# Designing a minibinder for a MaoC-like domain-containing protein

The target was a bacterial MaoC-like domain-containing protein.

Target sequence: MVTELSRTNYLEWVGRPLGTGKPRRIEQSDVDQFARLSGDEQWIHVDPARAQASPFGATLVHGLFVLSLVPSWISDVARVVDAESILAVGYDDVRFLSPVCVPSTLQARVSLTRAQDGGQRLRTWWGVEVSDEHDDLVATATAIAQW

Starting binder sequence: QPLVDETPEERAAHKLQALKRTYYYNAYQLMQSGAGKSPAATEEVIEKLQKAKNKEEATRAFEAYLQ

A model of the two together, with the target as the first chain:
Amino acid sequence: MVTELSRTNYLEWVGRPLGTGKPRRIEQSDVDQFARLSGDEQWIHVDPARAQASPFGATLVHGLFVLSLVPSWISDVARVVDAESILAVGYDDVRFLSPVCVPSTLQARVSLTRAQDGGQRLRTWWGVEVSDEHDDLVATATAIAQW
Amino acid sequence: QPLVDETPEERAAHKLQALKRTYYYNAYQLMQSGAGKSPAATEEVIEKLQKAKNKEEATRAFEAYLQ
């Protein structure tokens, strides 16, 4: 179910959970691509043999890769129906709470925690709690968008 | 809500392993930053974490390492 937000109804949703985004599977090939794109090619992400021999037991997903999935999870639960465009403003309070082993399936609970009408555009704060397939919380963040 | 089926015992074991991985990652970061402990202290905490049978043992091992 996708919540349709508008400038006339957004206050109904502030302070409320909006739903859970779709599960996203992350495989080693995805992590290898992110490592090349980001420049973070540490062995803990890209060397399965060495990572398997370590106490981790597997390679790890980059924290910033997990963060990069947040806009997709927000889009899974909410759509702004009367905005010409949506601008990413930034993130507040990003926490990487525990390592995510490869492979893993992640999903996120999304809420609208705050909104501020600036006249021409509405600024929104989205609380995001990311969990793995075992329902262990792995990351939290507040995503900020303007529309 | 978990996407996998686990008995309560399996879930407890998974949570313990997740906690151990978190402590190992934190020790790895301290070692990489140059603010970490001696190589012997780091090896000792890794071994204690691997042997820990519950969350209390794992947490005590990591807290002792931080001192």
């Amino acid at each position: 179910m996708v919540t349709e937000l508008s400038r006339t109804n957004y206050l109904e949703w502030v302070g409320r959970p909006l739903g859970t985004g779709k599960p996203r599977r992350i495989e080693q090939s995805d992590v290898d691509q992110f490592a090349r794109l980001s420049g973070d090619e540490q062995w803990i992400h890209v060397d399965p043999a060495r990572a398997q021999a370590s106490p981790f037991g597997a390679t790890l997903v980059h924290g910033l890769f997990v963060l990069s999935l947040v806009p997709s999870w927000i889009s899974d639960v909410a759509r702004v129906v009367d905005a010409e465009s949506i601008l990413a403003v930034g993130y507040d309070d990003v926490r990487f709470l525990s390592p995510v082993c490869v492979p893993s399936t992640l999903q996120a609970r999304v809420s609208l925690t705050r909104a501020q009408d600036g006249g021409q555009r509405l600024r929104t704060w989205w609380g995001v709690e990311v969990s793995d397939e075992h329902d262990d919380l792995v990351a939290t963040a507040t995503a900020i968008a303007q529309w | 809500q978990p996407l996998v089926d686990e008995t309560p015992e399996e879930r407890a074991a998974h949570k313990l392993q997740a906690l151990k991985r978190t402590y190992y990652y934190n020790a790895y970061q301290l070692m990489q930053s140059g603010a970490g402990k001696s190589p012997a202290a780091t090896e000792e905490v890794i071994e204690k974490l691997q042997k820990a049978k519950n969350k209390e043992e794992a947490t005590r091992a990591f807290e002792a390492y931080l001192q």

All structures and binding outcomes described here were predicted by computer, and none was measured.

## Helix 1 and the target's F56 and S98 loops

The first mutant combined A18F, Y25M and Y28F in the binder's helix 1, and the calculation strongly favored it. A18 had made no lasting contact, whereas F18 reached the target's S98, D136 and V138. M25 kept the tyrosine's contacts with target F56 and P99 and added S98. Y28 had hydrogen-bonded to target W43 and touched I44; F28, lacking the hydroxyl, lay against target P55 and F56 instead. The binder's T22 also gained a hydrogen bond to S98, while its E6 lost packing with target H134. Broader nonpolar contact probably helped, though no single substitution could be credited. This became the best design so far.

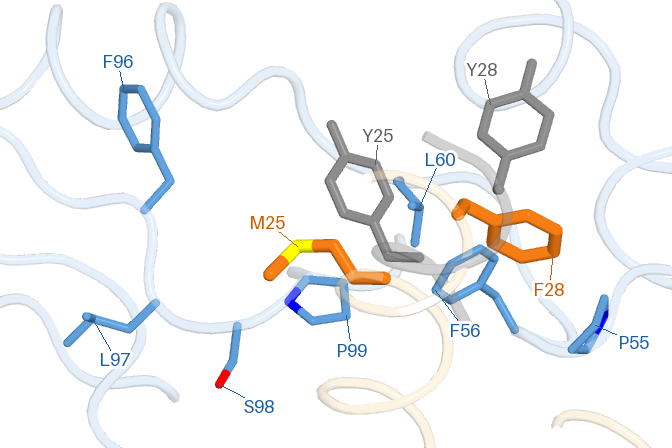
Y25M and Y28F near target P55, F56, S98 and P99, with old side chains in gray, new ones in orange and target residues in blue. Only one of the repeated predictions is pictured each time, with dashes for its possible hydrogen bonds; the text follows the consensus of the predictions, so the two can differ.

The mutant with L3M, E6Y, R21E and F28I was strongly disfavored. It could not be placed reliably on the target, so only the old contacts offered clues. L3 had nestled against target P23, Q107 and E133, E6 had hydrogen-bonded to H134, and R21 and F28 had both touched F56. The shorter E21 and I28 may have covered that ring less well.

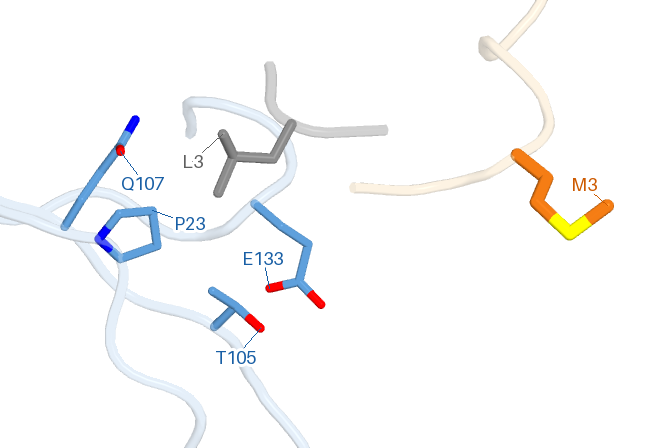
L3M near target P23, Q107 and E133, with the mutant laid onto the earlier design's pose.

The calculation also went heavily against F18W, R21I, F28W and I46M, which gave no dependable binding mode. Binder I46, in helix 2, had touched target P55, and R21 had lain along F56 and C101. All the new residues were hydrophobic, so hydrophobicity alone was not enough; the tryptophans may have been too bulky for the phenylalanine sites.

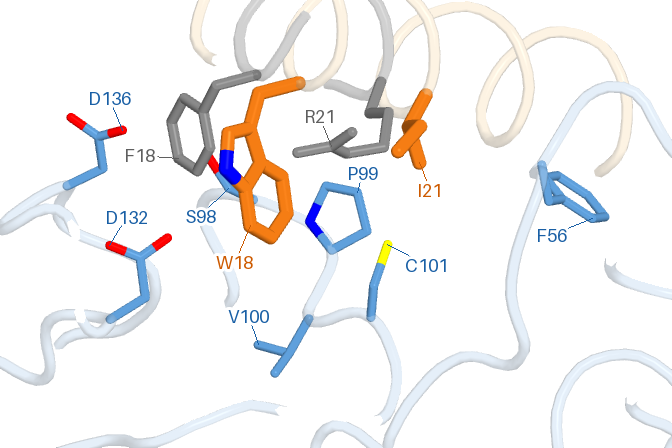
F18W and R21I near target F56, S98, C101 and D136.

Combining R21Y, M25N and F28W gave a strongly disfavored mutant whose position on the target was uncertain. All three original side chains had touched target F56. Asparagine is shorter and more polar than methionine and plausibly suited the surface of F56 and P99 poorly, although the new rings could also have been responsible.

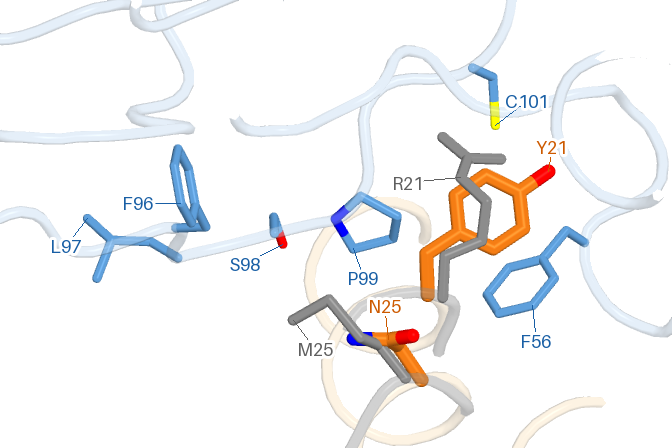
M25N and R21Y near target F56, S98, P99 and C101.

## The N-terminal loop and the target's H134

The next mutant carried P2A, N26K, K55T and A61V, and it was favored by the calculation. In the binder's N-terminal loop, A2 kept the proline's contact with target H134 but not with D135. Binder Q1 gained a backbone hydrogen bond to target Q107, and E6 regained its packing with H134. Binder positions 26 (helix 1), 55 and 61 (helix 3) made no sustained target contact before or after. Removing proline may have let the loop settle differently, but effects on the helices were also possible. All four substitutions were carried into the new best design so far.

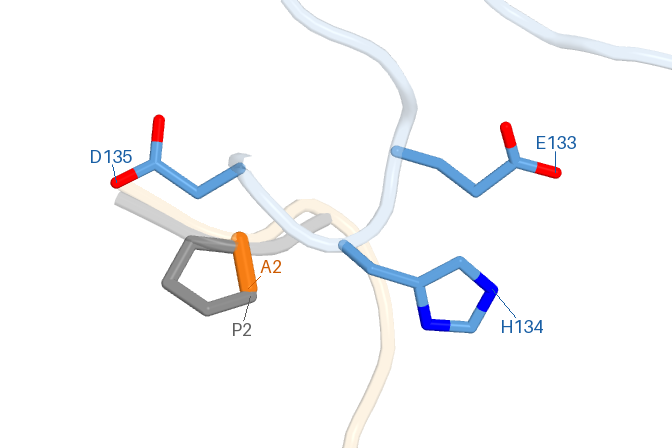
P2A beside target E133, H134 and D135.

With Q1F, H14Y, R21E and M25K, the mutant was heavily disfavored and had no trustworthy pose. Binder H14 had touched target H134 and hydrogen-bonded to D136, an arrangement the longer tyrosine might not reproduce. M25K put a charge where methionine had met target F56 and P99, and R21E reversed a charge nearby. Q1 had bonded through its backbone, so the effect of changing its side chain was unclear.

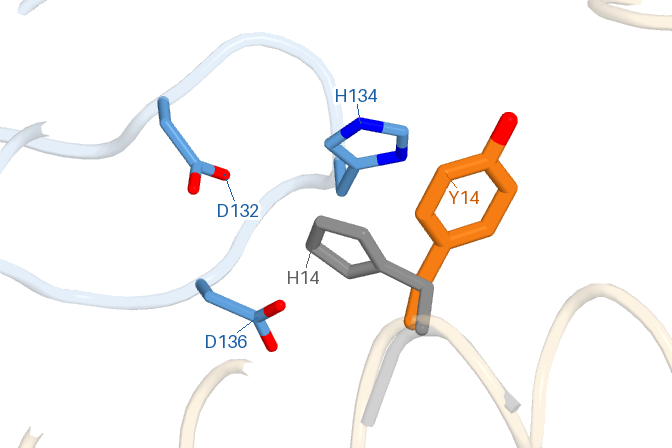
H14Y near target D132, H134 and D136, with the mutant laid onto the earlier design's pose.

Two reversions, A2P and F18A, together with A40E in helix 2, were disfavored. P2 recovered target D135, but Q1 lost its bond to Q107. A18 gave up the ring's contacts with target S98, D136 and V138, and M25 lost S98. Binder position 40 stayed out of the interface. New contacts, from L3 to target T105 and from R21 to P99 and the F56 backbone, apparently did not compensate.

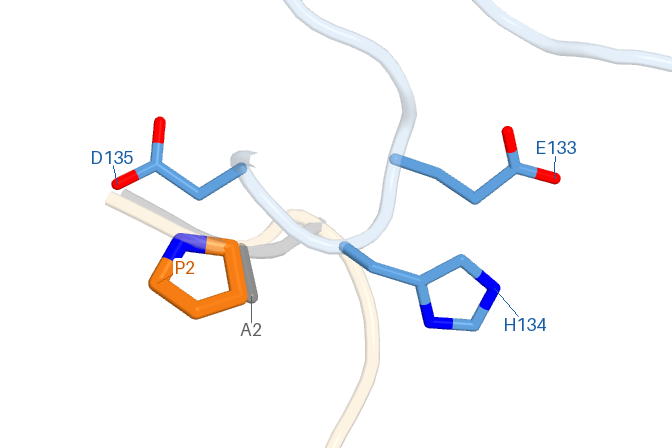
A2P beside target E133, H134 and D135.

The calculation strongly disfavored Q1D, K15E and Y24F, and no clear binding mode emerged. Binder K15 had formed a salt bridge with target D136, so glutamate would probably be repelled there. D1 added another acid near target D135. Y24F removed only a hydroxyl from a ring lying against target P55 and F56, but its separate effect remained unknown.

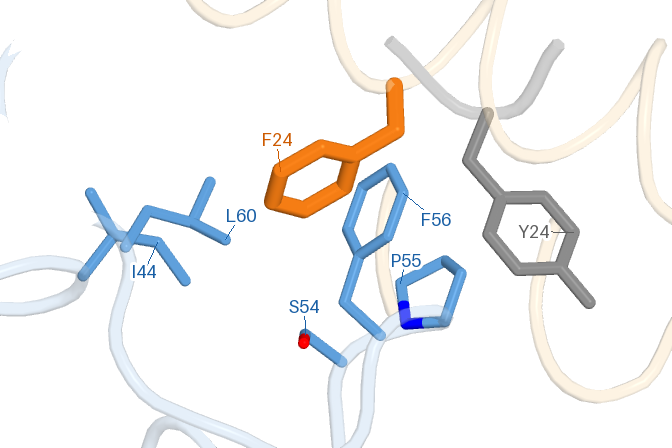
Y24F near target I44, P55 and F56.

A2P and F18A came up again, now with T59I in helix 3, and this mutant was disfavored as well. Binder position 59 had no regular target contact in either form. P2 and L3 again picked up target D135 and T105, respectively, while Q1 lost Q107 and A18 only grazed D136. The repeated pattern pointed to the shared reversions, without separating one from the other.

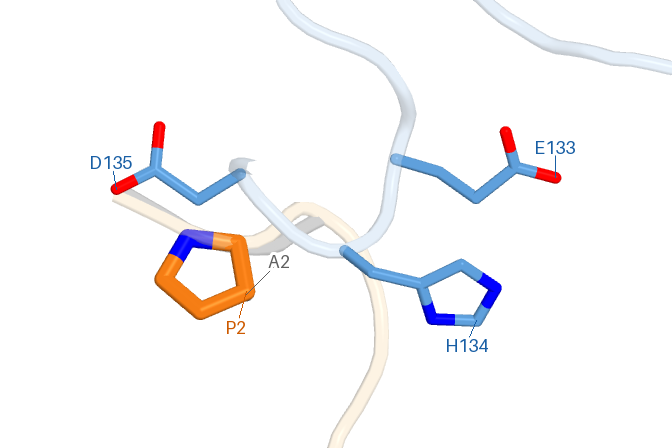
A2P, from the mutant with T59I, beside target E133, H134 and D135.

A mutant bearing A2H, E6T and F28I was strongly disfavored. H2 hydrogen-bonded to the backbone of target H134, and binder H14 also gained a bond to that residue, but the short T6 lost the glutamate's hold on it. Binder R11 lost both its bond to the H134 backbone and the salt bridge it had by then formed with D136, and Q1 let go of Q107. I28 touched target F56 but no longer P55. The new hydrogen bonds seemed a poor exchange for the old network.

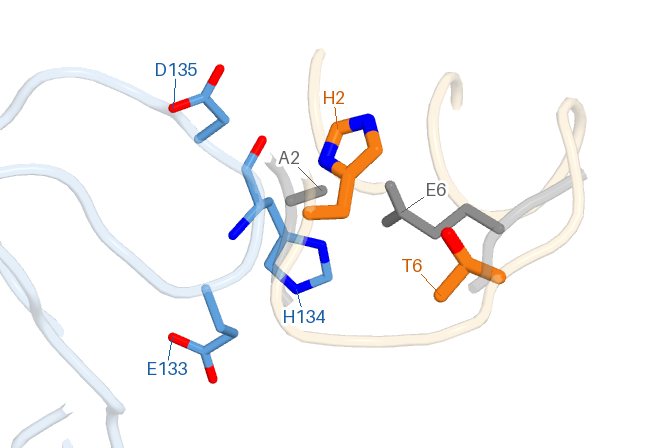
A2H and E6T beside target E133, H134 and D135.

## The side chains around the target's D136

E6L, R11I, F18Q and M25R together were heavily disfavored, leaving the binder without a credible placement. L6 and I11 could not make the side-chain hydrogen bonds that had engaged target H134, nor could I11 pair with D136. Meanwhile Q18 and R25 put polar groups where nonpolar ones had met target V138, F56 and P99. The chemistry was probably mismatched in both regions.

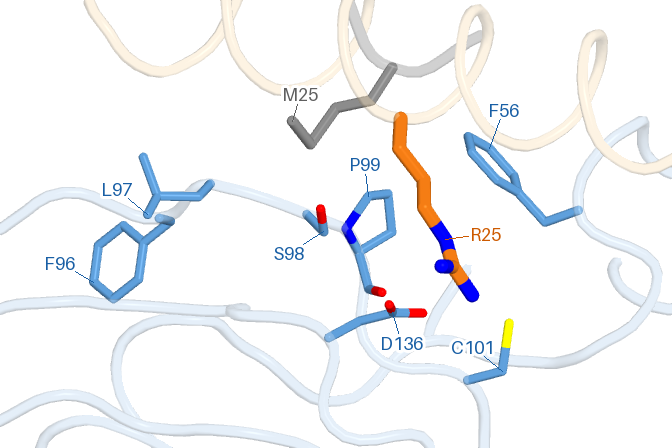
M25R near target F56, S98 and P99.

The calculation weighed strongly against L3M, E6A, K15V and F28N. None of the new residues held a lasting contact. M3 lost target P23, Q107 and the backbone pairing with E133; A6 lost H134; V15 lost the D136 salt bridge; and N28 lost P55 and F56. Binder Q1 and A2 also let go, suggesting that the loop's contacts depended on one another. R21 gained a bond to the target's F56 backbone.

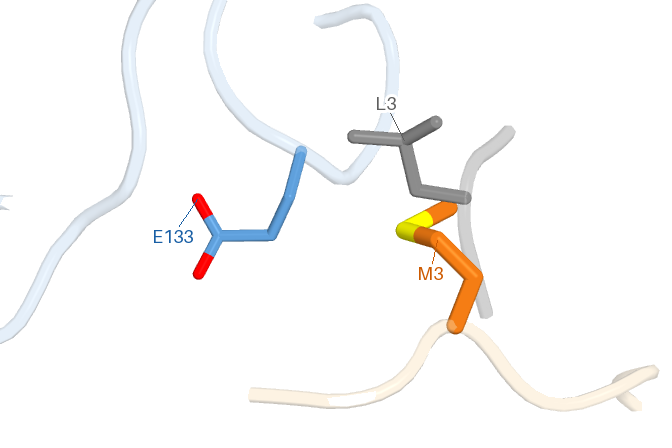
L3M near target E133, with the old binder laid onto the new pose.

Another mutant, with Q1K, E6K, F18L and Y24H, was strongly disfavored and its pose left in doubt. E6K replaced the hydrogen-bond acceptor beside target H134 with a positive donor. L18 and H24 offered less surface than the rings that had covered target V138 and the P55–F56 pair, respectively. Any of these changes might have mattered.

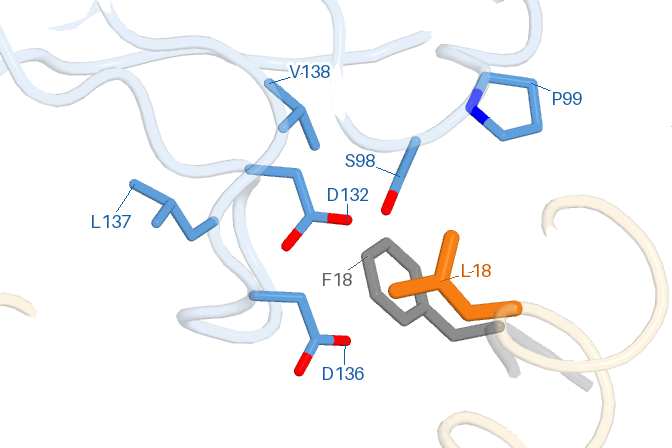
F18L near target S98, D136 and V138.

For Q1N, R11Y and F18I, the calculation was again strongly unfavorable. N1 preserved the bonds to target Q107 and D135, as expected for backbone interactions. Y11 merely brushed target H134, losing the arginine's hydrogen bond and its D136 salt bridge. I18 touched S98 and D136 but fell short of V138. These losses were the likelier cause, and a new bond from binder R21 to the F56 backbone did not offset them.

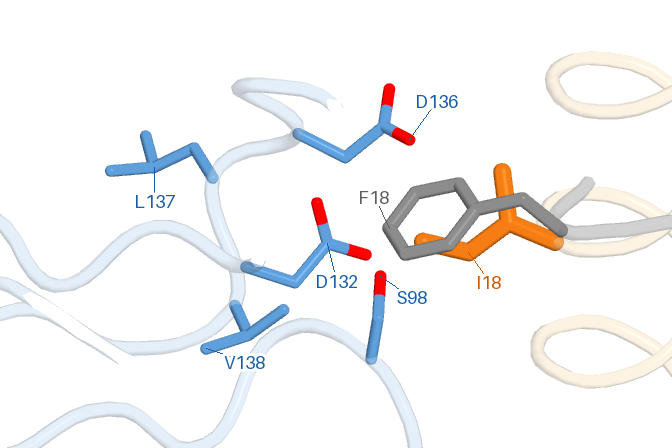
F18I near target S98, D136 and V138.

## The target's P23 and P55 patches

The set L3F, R11W, R21G and F28M was heavily disfavored, with no well-defined complex. F3 may have crowded the leucine's site by target P23 and Q107, and W11 had no charge to offer D136. G21 removed the side chain that had met target F56 and C101, and glycine also tends to destabilize helices. M28 replaced the ring beside target P55 with a flexible chain.

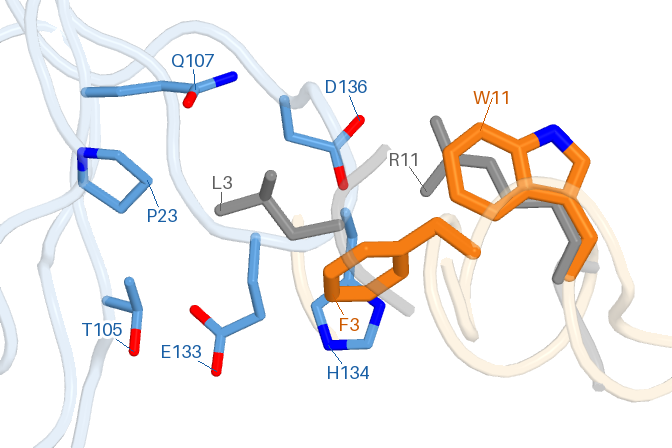
L3F and R11W near target P23, Q107, H134 and D136, with the mutant laid onto the earlier design's pose.

Reverting four positions through A2P, F18A, M25Y and F28Y was strongly disfavored. The changes around P2 and A18 resembled those in the earlier reversions. In addition, Y25 missed target S98, Y28 touched only F56, and binder R21 traded its packing against F56 for a bond to that residue's backbone. Because the setback exceeded those of the other A2P and F18A mutants, M25, F28 or both probably contributed in their own right.

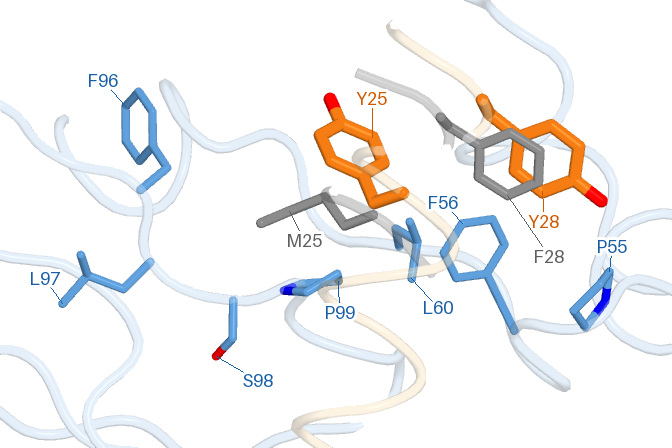
M25Y and F28Y near target P55, F56, S98 and P99.

The calculation disfavored L3I, F18Y and F28Q. I3 kept all the leucine's contacts. Y18 hydrogen-bonded to target S98 and the L137 backbone and still touched D136, but lost V138. The polar Q28 no longer engaged target P55 or F56. Even with binder R21 newly bonded to the F56 backbone, the added hydrogen bonds did not appear to repay the lost nonpolar contact.

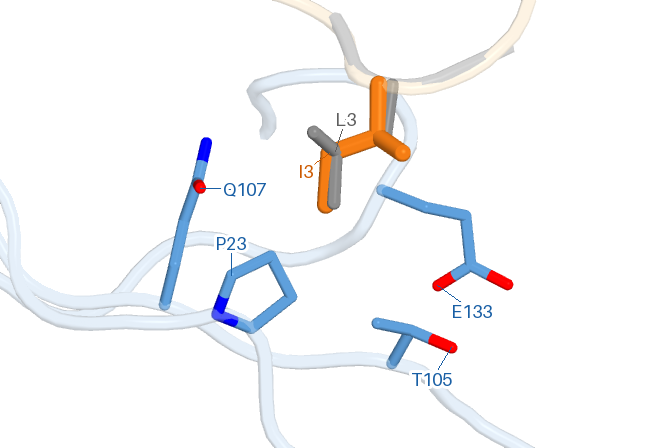
L3I near target P23, Q107 and E133.

## The whole interface

The best design overall was the fifth mutant, which carried P2A, A18F, Y25M, N26K, Y28F, K55T and A61V. The calculation strongly favored it over the starting design and modelled its interface with confidence.

Final binder sequence: QALVDETPEERAAHKLQFLKRTYYMKAFQLMQSGAGKSPAATEEVIEKLQKAKNTEEATRVFEAYLQ

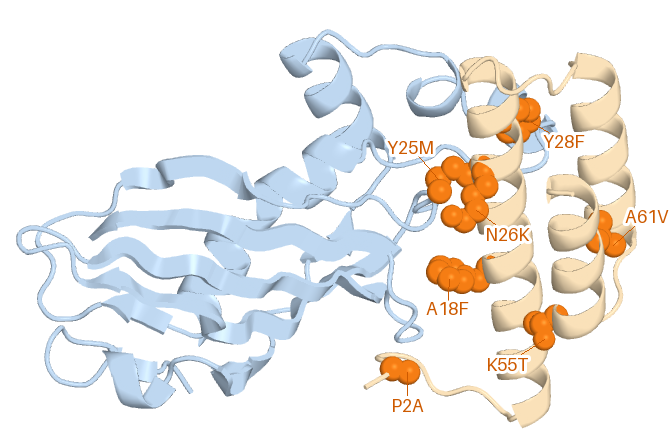
The final complex, with the target in pale blue, the binder in pale orange and side chains that differ from the start as orange spheres.

Since substitutions always came in groups, the preferences at single positions were inferences. The predictions favored a nonpolar face on helix 1: phenylalanine at 18 to reach target V138, methionine at 25 across F56, S98 and P99, and phenylalanine at 28 against P55 and F56. Binder R21, Y24 and I46 completed that patch, and T22 hydrogen-bonded to target S98.

Around target H134 and D136, the predictions favored polar partners: E6 and H14 for hydrogen bonds, and the positive R11 and K15 for salt bridges. In the binder's loop, they favored alanine at 2 and leucine at 3, beside target P23, Q107 and E133; isoleucine kept the same contacts, though in a disfavored mutant.

The changes to avoid, judging by the disfavored combinations, were replacing the polar residues at 6, 11, 14 and 15, putting polar or charged side chains at 25 or 28, removing R21, and exchanging either phenylalanine for a smaller or bulkier residue.